# How a minibinder sat on the edge of a Kbp sheet

The starting design was a 68-residue minibinder that laid its second strand alongside a strand of the potassium binding protein Kbp and rested its helix across the adjoining sheet. All structures and effects on binding here came from computer prediction, and none was measured.

Target sequence: MGLFDFVGNAGKKLFGGGRIDENAVADHLLSLGLNVRALSVIAHQDKKMVSLVGKVDSLEDKEKLIVAAGNISGVEQVDDRLRLAVEEEANTTAPAKPASVDQADQTEEPPAEEAPDSEFYTVQSGDTLGAIAKRFYSDAGKYPIIFEANRPMLEDPNEIYPGQVLRIPVQD

Starting binder: KRKAVFNITVSDDDDDDGDNYRIRTTLFGDDKESIEQLKKELIDEIREVLEDYGIKFSDDDIYYEVED

Predicted structure:
Amino acid sequence: MGLFDFVGNAGKKLFGGGRIDENAVADHLLSLGLNVRALSVIAHQDKKMVSLVGKVDSLEDKEKLIVAAGNISGVEQVDDRLRLAVEEEANTTAPAKPASVDQADQTEEPPAEEAPDSEFYTVQSGDTLGAIAKRFYSDAGKYPIIFEANRPMLEDPNEIYPGQVLRIPVQD
Amino acid sequence: KRKAVFNITVSDDDDDDGDNYRIRTTLFGDDKESIEQLKKELIDEIREVLEDYGIKFSDDDIYYEVED
């Protein structure tokens, strides 16, 4: 279980009232084209928080959903309850029905690509992706790593705003 | 690759001003059996989340609407 804090008065406006519209949040998240097997959004209006419940294929998609939800205006916290489909299958011992096949090519999915742990950074006034890349990677030229880590929510590497939270992949 | 949508409505017995939890769940699966399994998993997980936040309900408080 992970609880993430966000700046609630910044970000994408999906609903006009003071209440979180959890269906609008869910529709937005599903529009991102990420590899989601299941998604439910639960709004806790007294906390300005959403719980994300579901199953996704990769840690990258999970983290993208978290920041996409938290960057919605009116959302101040995200409670991450998303499960990884690959890790959950690996942790769930075969139930009482193991397949009789122990060498099938039908599991054509290698281990999930190892997404590095990401840091979450809140954009400050005057920031650019280049300046953030200089800070985190000592190389402003690495800003495309940050841009790609935040697609498709970021459409233009020059369009970030104060209060926006970005995924910063760990690099060596 | 099939899409299914169902709703869970949970009424709080201590709250009669109409603040129900209405939770829409969207599922994607290869066949109806996969979708049904995901549905059961999500219902259990939603129950855990609601209980963690102090929202009590019985199975009689859960209503399923609309599936594709």
């Amino acid at each position: 279980m992970g609880l993430f804090d966000f700046v609630g008065n910044a970000g994408k406006k999906l609903f006009g009232g003071g209440r979180i519209d959890e269906n609008a949040v869910a529709d937005h998240l599903l529009s991102l084209g990420l590899n989601v097997r299941a998604l439910s959004v639960i709004a806790h209006q007294d906390k300005k928080m959403v719980s994300l419940v579901g199953k996704v294929d990769s840690l990258e998609d999970k983290e993208k959903l978290i920041v996409a939800a938290g960057n919605i205006s009116g959302v101040e916290q995200v409670d991450d309850r998303l499960r990884l489909a690959v890790e959950e299958e690996a942790n769930t011992t075969a139930p009482a029905k193991p397949a009789s096949v122990d060498q099938a090519d039908q599991t054509e999915e290698p281990p999930a690509e190892e997404a590095p742990d990401s840091e979450f950074y809140t954009v400050q006034s005057g920031d650019t992706l280049g300046a953030i890349a200089k800070r985190f990677y000592s190389d402003a030229g690495k800003y495309p790593i940050i841009f790609e880590a935040n697609r498709p929510m970021l459409e233009d590497p020059n369009e970030i705003y104060p209060g926006q939270v970005l995924r910063i992949p760990v690099q060596d | 690759k099939r899409k299914a949508v169902f709703n869970i409505t949970v009424s709080d017995d201590d709250d009669d001003d109409g603040d129900n939890y209405r939770i829409r769940t969207t599922l994607f699966g290869d066949d109806k059996e996969s979708i049904e399994q995901l549905k059961k998993e999500l219902i259990d997980e939603i129950r855990e989340v609601l209980e963690d936040y102090g929202i009590k309900f019985s199975d009689d408080d859960i209503y399923y609407e609309v599936e594709d």

In the binder's strand, T26 and F28 made backbone hydrogen bonds to Kbp L39 and R37. Along its helix, L38, L42, I46 and V49 covered a surface that included Kbp R37, A38, S40, I42 and V53, while E41, E45 and D52 formed salt bridges with Kbp K55, R83 and R81. Each trial made replacements in the parent, meaning the best binder up to that point.

## The paired strand and the helix beside it

Trial 1 was R24Q+V49A. In the strand, R24 had lain against Kbp N23 and formed a salt bridge with D27; in the helix, V49 had touched Kbp I42 and R81. Introducing the pair left predicted affinity about the same. Q24 only grazed the target, and A49 kept just the R81 contact, suggesting that neither the salt bridge nor valine's extra bulk was essential.

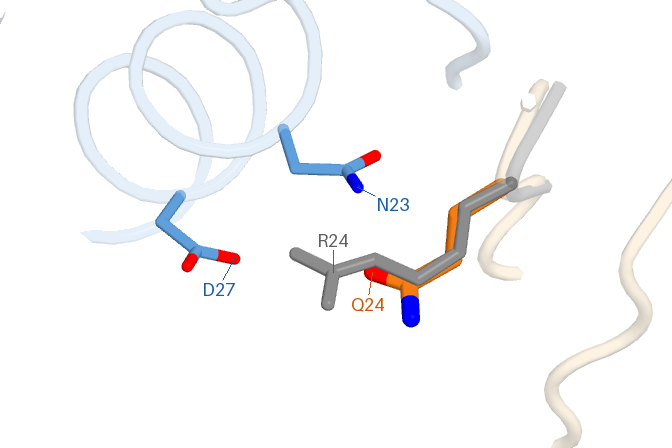
R24Q beside Kbp N23 and D27, with the old side chain in gray, the new one in orange and target residues in blue. Each close-up shows one of several predicted models, with close polar atoms joined by dashes; the text goes by what most predictions agree on, which may be fewer bonds.

Trial 2 combined R24V+L38S+V49I+L50Y. Besides revisiting R24 and V49, it changed the helix residues L38, which had rested on Kbp R37 and K55, and L50, which had hardly reached I42. The calculations indicated that this set strongly disfavored complex formation. V24 touched Kbp N23 and A26, and both I49 and Y50 met I42, but S38 had no lasting contact. Lost leucine packing or crowding by the larger residues could have been responsible.

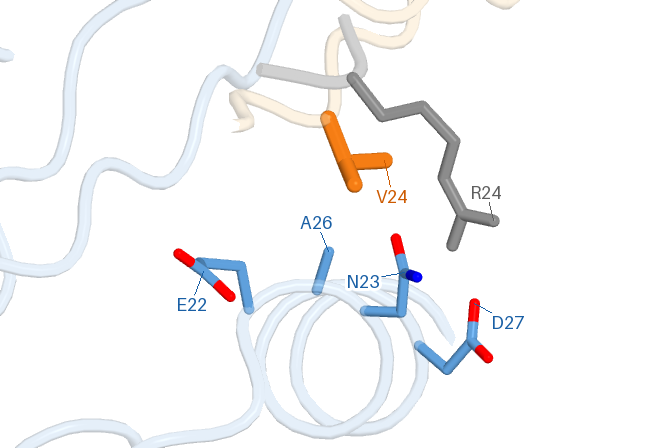
R24V with Kbp E22, N23, A26 and D27.

Trial 3 was I23E+Y53D. Strand residue I23 had sat on Kbp I42, while Y53, at the helix end, had touched H44, K47 and M49 and hydrogen bonded to D79. Against the parent, the variant roughly tied on predicted affinity. E23 hydrogen bonded to Kbp S40 and D53 to H44, so new polar contacts may have offset the lost packing.

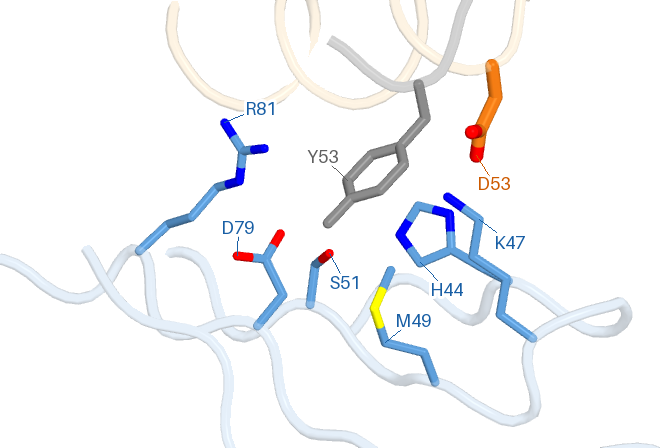
Y53D among Kbp H44, K47, M49 and D79.

Trial 4 made T25S+E45M. In the strand, T25 had touched and hydrogen bonded to Kbp S40; in the helix, E45 had paired with R83. Introducing both left modelled affinity essentially unchanged. S25 kept the hydrogen bond, and M45 lay over Kbp V53, G54 and R83, perhaps making up for the salt bridge with nonpolar contact.

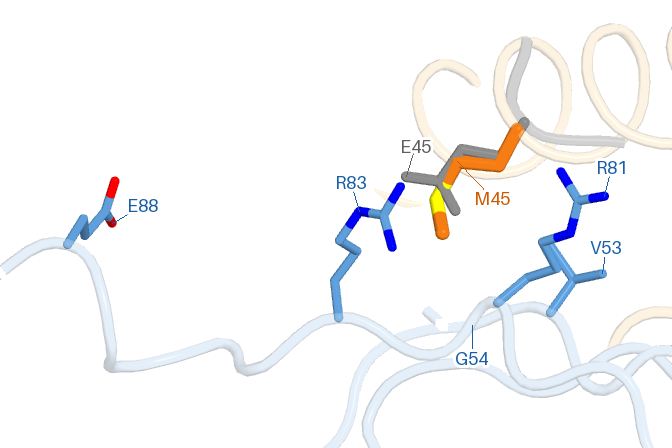
E45M near Kbp V53, G54, R81 and R83.

Trial 5 tested R22M+R24Q in the strand, where R22 had only brushed Kbp E22 and R24 had paired with D27. The calculations indicated that the pair was about neutral toward complex formation. M22 remained peripheral, and Q24 made a backbone hydrogen bond with Kbp S40. Again the D27 salt bridge looked dispensable.

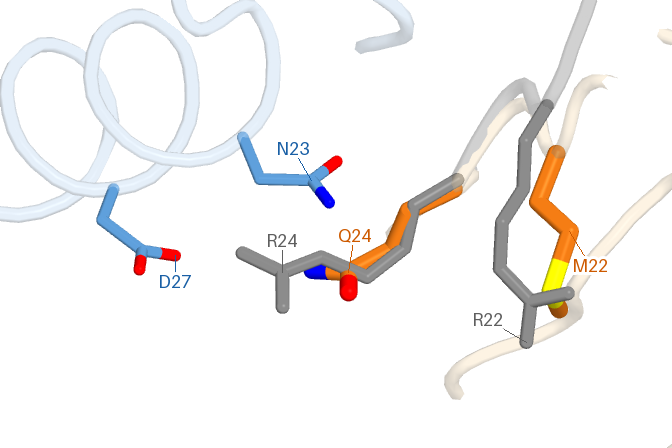
R24Q+R22M with Kbp N23 and D27.

Trial 6 was D12K+T25S, joining a loop position that had no stable target contact with the threonine on Kbp S40. The variant finished about level with the parent on predicted affinity. K12 stayed out of the interface, and S25 still hydrogen bonded to S40. Threonine's methyl group apparently added little.

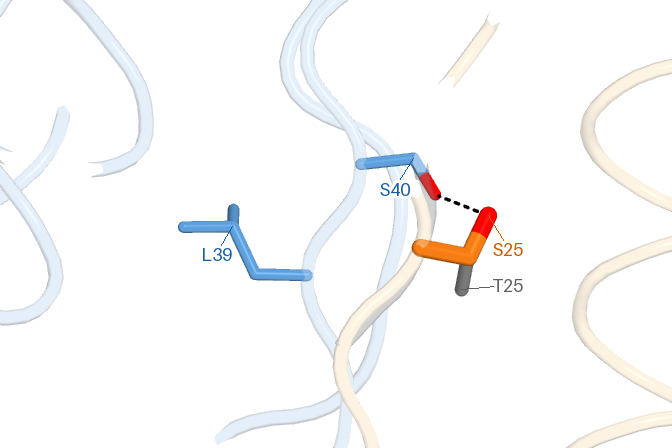
T25S next to Kbp L39 and S40.

## Around Kbp R37 and A38

Trial 7 made R24L+L27F. R24 had contacted Kbp N23 and D27, and L27, farther along the strand, had rested on A38. Introducing them decreased predicted affinity. L24 still touched N23 and F27 still touched A38, but binder F28 and E45 lost their packing against Kbp R37 and R83. Since losing the D27 salt bridge had been tolerated, the bulky ring at 27 was a reasonable suspect, though it was never tested alone.

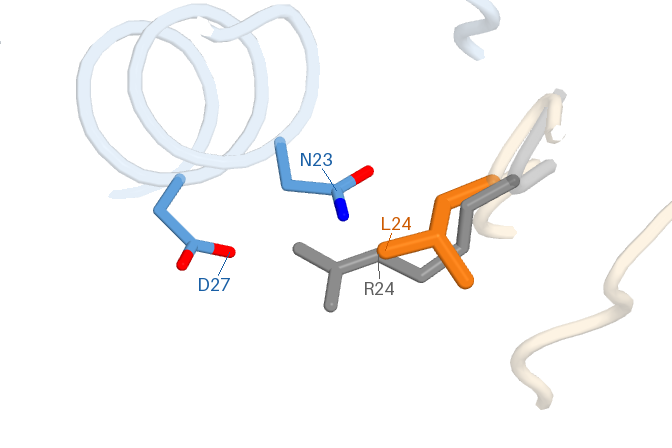
R24L beside Kbp N23 and D27.

Trial 8 combined R24K+L27K+F28Y+E45D, at positions whose partners had included Kbp D27, A38, R37 and R83, respectively. The calculations indicated that the set disfavored complex formation. K24 preserved the salt bridge and K27 reached A38, but Y28 kept only its backbone bond to R37, and D45 touched V53 instead of R83. A lysine against nonpolar A38 may have been costly, although the four effects could not be separated.

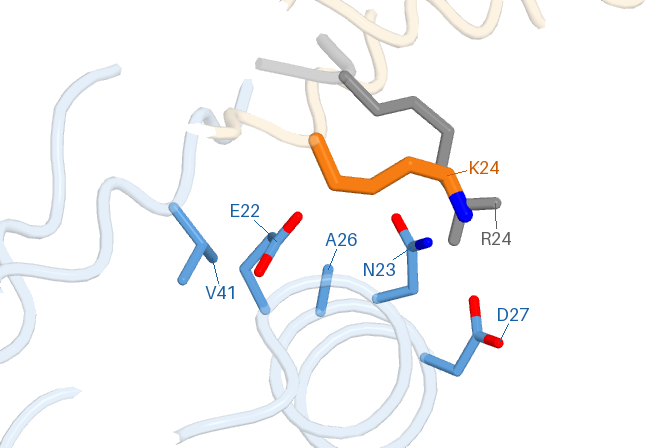
R24K with Kbp E22, N23, A26, D27 and V41.

Trial 9 was F28Y+L38F. Both old side chains had leaned on Kbp R37, and L38 had also reached K55. Against the parent, this variant lost on predicted affinity. Y28 retained the contacts of phenylalanine, whereas F38 made no steady contact and binder L42 came away from Kbp A38. The same losses had accompanied serine at 38, which suggested that the site needed a particular shape as well as hydrophobicity.

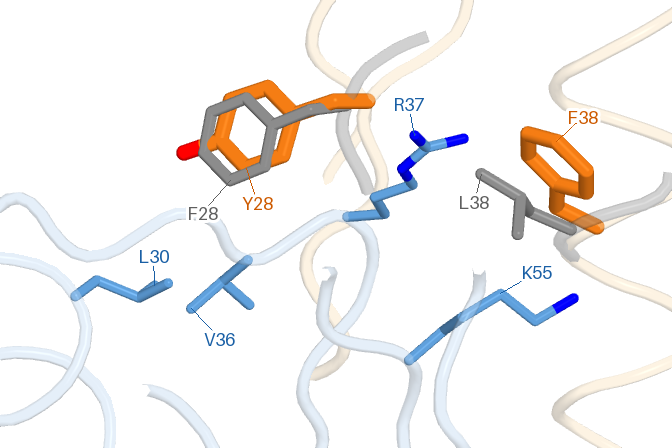
F28Y+L38F near Kbp L30, V36, R37 and K55.

## The sheet face at Kbp S40 and V53

Trial 10 made L42E+E45D in the middle of the helix. L42 had covered Kbp A38 and V53, and E45 had paired with R83. Introducing the two increased predicted affinity, and this design became the parent. E42 still lay against V53 but also hydrogen bonded to both the side chain and the backbone of Kbp S40, while D45 kept the R83 salt bridge. Elsewhere, binder N7 gained a hydrogen bond to Kbp N23. Glutamate plausibly satisfied polar groups that leucine could not, though its effect was not isolated from E45D.

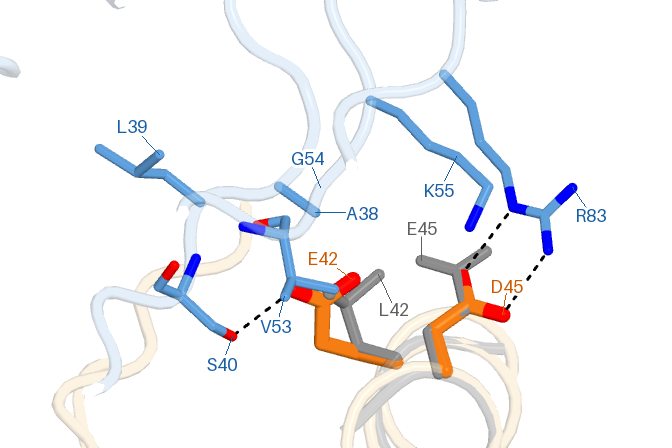
L42E+E45D with Kbp A38, S40, V53 and R83.

Trial 11 tested E42P+V49T, changing the glutamate bonded to Kbp S40 and the valine on I42 and R81. The calculations indicated that the pair strongly disfavored complex formation. T49 touched Kbp I42, V53 and R81, but P42 had no stable contact. Proline cannot supply glutamate's side-chain hydrogen bonds and tends to distort a helix, making it the likelier cause.

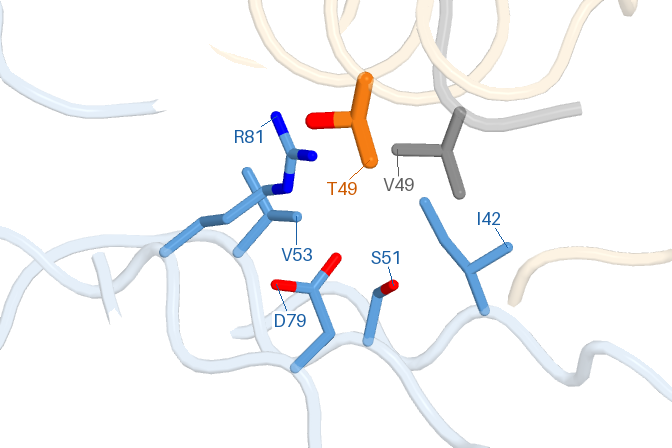
V49T among Kbp I42, V53 and R81.

Trial 12 was I23L+E42Q. I23 had touched Kbp I42, and E42 had engaged S40 and V53. The variant fell behind the parent on computed affinity. L23 reached both S40 and I42. Q42 kept a hydrogen bond to the S40 side chain, but its backbone partner switched from Kbp S40 to V53. Because glutamine is nearly the size of glutamate, this hinted that the carboxylate's charge or bonding pattern mattered, although I23L could have contributed.

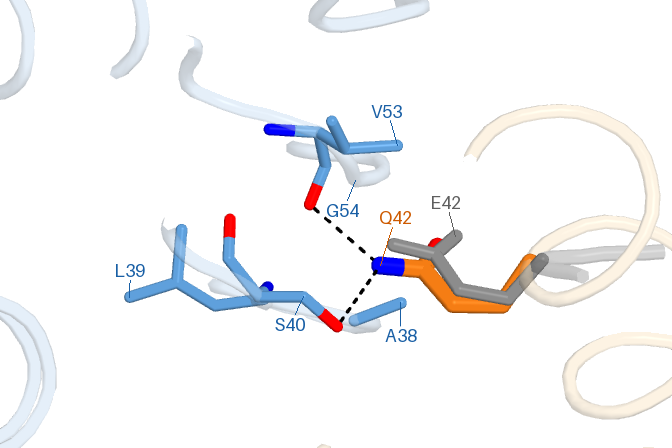
E42Q beside Kbp A38, S40 and V53.

Trial 13 made E42F+Y53Q, replacing the partner of Kbp S40 and the tyrosine that had sat among H44, K47, M49 and D79. Introducing them sharply decreased predicted affinity. F42 spread across Kbp A38, L39, S40, V53 and G54 without hydrogen bonding, and Q53 touched only H44. A replacement at 53 had been tolerated in trial 3, so the likelier lesson was that broad nonpolar contact at 42 could not stand in for glutamate's polar bonds.

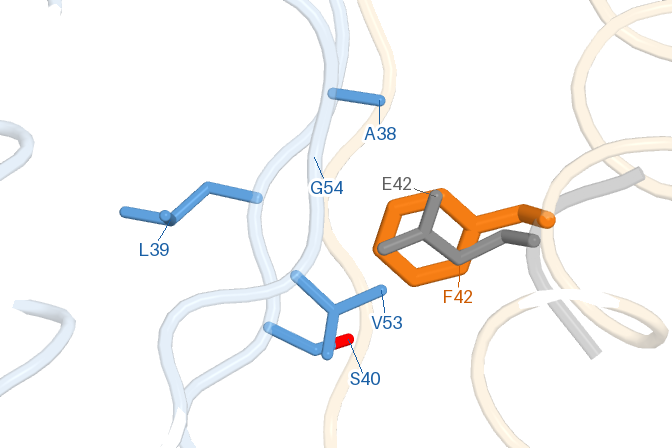
E42F with Kbp A38, L39, S40, V53 and G54.

## Both faces of the paired strand

Trial 14 combined N7D+R24E+L50F+Y53E. N7 had hydrogen bonded to Kbp N23, R24 had paired with D27, L50 had touched I42, and Y53 had occupied its site by H44 and D79. The calculations indicated that the set disfavored complex formation. D7 lost its contact and E24 sat close to the negative D27, while F50 stayed on I42 and E53 formed a salt bridge with Kbp K47. Neutral glutamine had been tolerated at 24, but an acid there probably added repulsion.

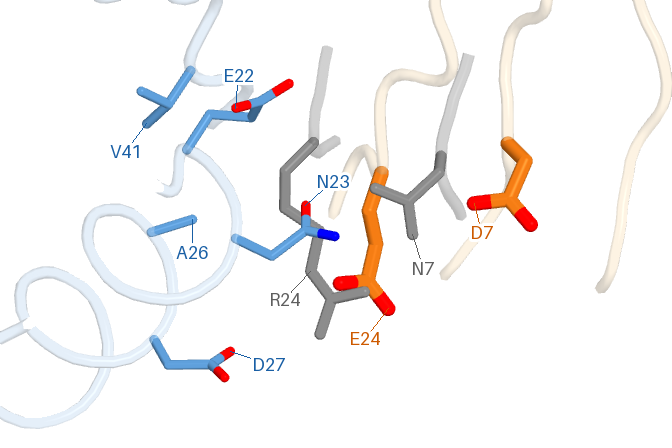
R24E+N7D near Kbp E22, N23, A26 and D27.

Trial 15 was I23V+T25S+K32E+D45E. I23 had rested on Kbp I42, T25 had hydrogen bonded to S40, and D45 had paired with R83; K32, in the helix, had no regular partner. Against the parent, the variant won on predicted affinity, and all four replacements were carried forward. V23 and S25 kept their partners, E32 stayed clear of the target, and the restored E45 lay against R83. Binder E42 gained a salt bridge to Kbp R83 while losing its bond to the S40 backbone, and R24 lost its salt bridge. The smaller strand residues may have let the helix settle differently, but no single replacement could be credited.

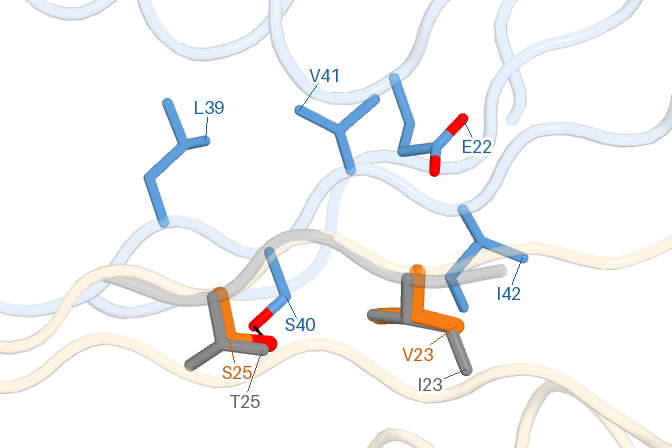
I23V+T25S with Kbp L39, S40, V41 and I42.

Trial 16 tested S25H+L38D. S25 had bonded to Kbp S40, and L38 had covered R37 and A38. Introducing the pair decreased modelled affinity. H25 touched Kbp A38, L39 and S40 and hydrogen bonded to S40, while D38 made no lasting contact. Histidine's added contacts may have failed to make up for the missing leucine, or its ring may have crowded the site.

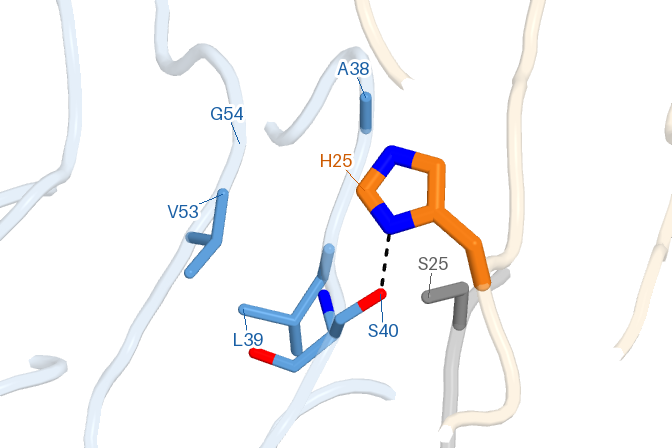
S25H beside Kbp A38, L39, S40 and V53.

## The loops and the interface rim

Trial 17 made K1S+D16K, at the binder's N terminus and in its aspartate-rich loop. Neither residue had been in steady contact with Kbp. The calculations indicated that the pair favored complex formation, and the variant became the parent. Neither new residue engaged the target, so the contacts did not explain the gain.

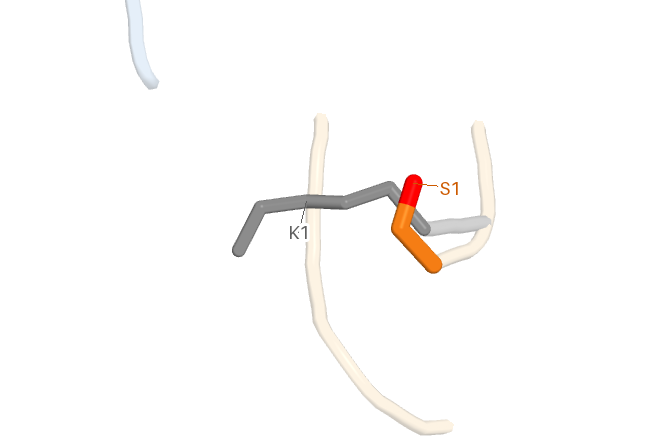
K1S, with no Kbp residue near enough to be drawn.

Trial 18 was T9R+N20D. T9, in the first strand, had lacked a target partner, while loop residue N20 had made a backbone hydrogen bond with Kbp Q45. The variant roughly tied on predicted affinity, so the parent was retained. R9 found no partner and D20 only skimmed Kbp R19, A43 and Q45, suggesting that this peripheral bond contributed little.

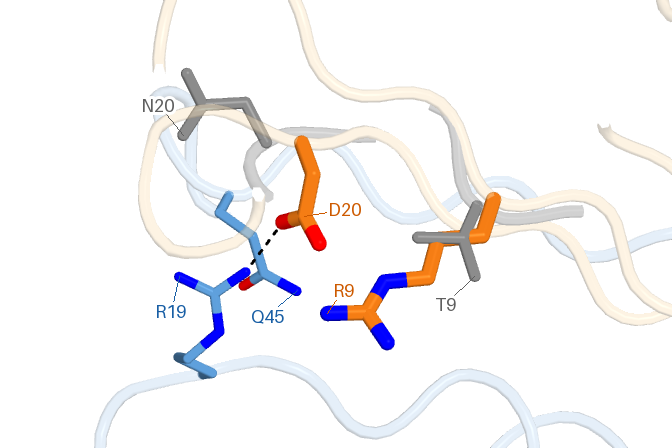
N20D+T9R with Kbp R19 and Q45.

## The whole interface

The best design came from trial 17 and was predicted to bind far better than the start, with a confidently modelled interface. It carried K1S+D16K+I23V+T25S+K32E+L42E, position 45 having returned to glutamate.

Final binder: SRKAVFNITVSDDDDKDGDNYRVRSTLFGDDEESIEQLKKEEIDEIREVLEDYGIKFSDDDIYYEVED

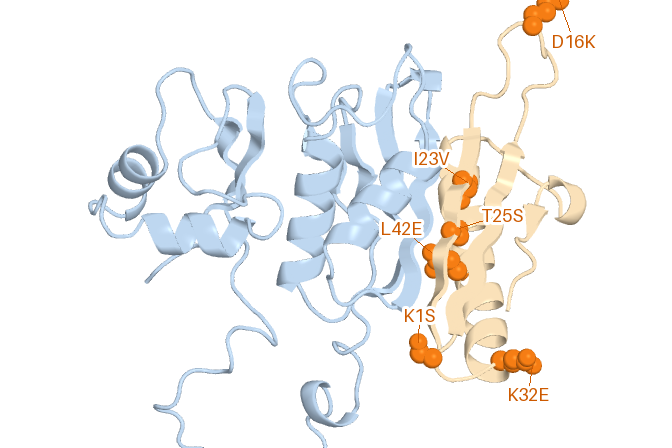
The final complex, with Kbp in pale blue, the binder in pale orange and side chains that differ from the start as orange spheres.

The predictions favored a binder whose strand paired with Kbp from R37 to A43, through the backbones of binder residues 22, 24, 26 and 28. Between them, the best design had valine at 23 over Kbp I42, a small hydroxyl side chain at 25 by S40, and leucine at 27 on A38. On the helix, the clearest preferences were glutamate at 42, reaching Kbp S40, V53 and R83, and leucine at 38. Aliphatic residues at 46, 49 and 50, tyrosine at 53, and acids at 41 and 52 facing Kbp K55, R83 and R81 completed that surface. Position 45 was more forgiving, as was the salt bridge from 24.

The predictions argued against proline, glutamine or phenylalanine in place of E42, against replacing L27 or L38, and against an acid at 24 beside Kbp D27, although each warning came from combined replacements. Overall, they favored side chains that fitted the sheet and satisfied its polar groups over larger ones that simply touched more of it.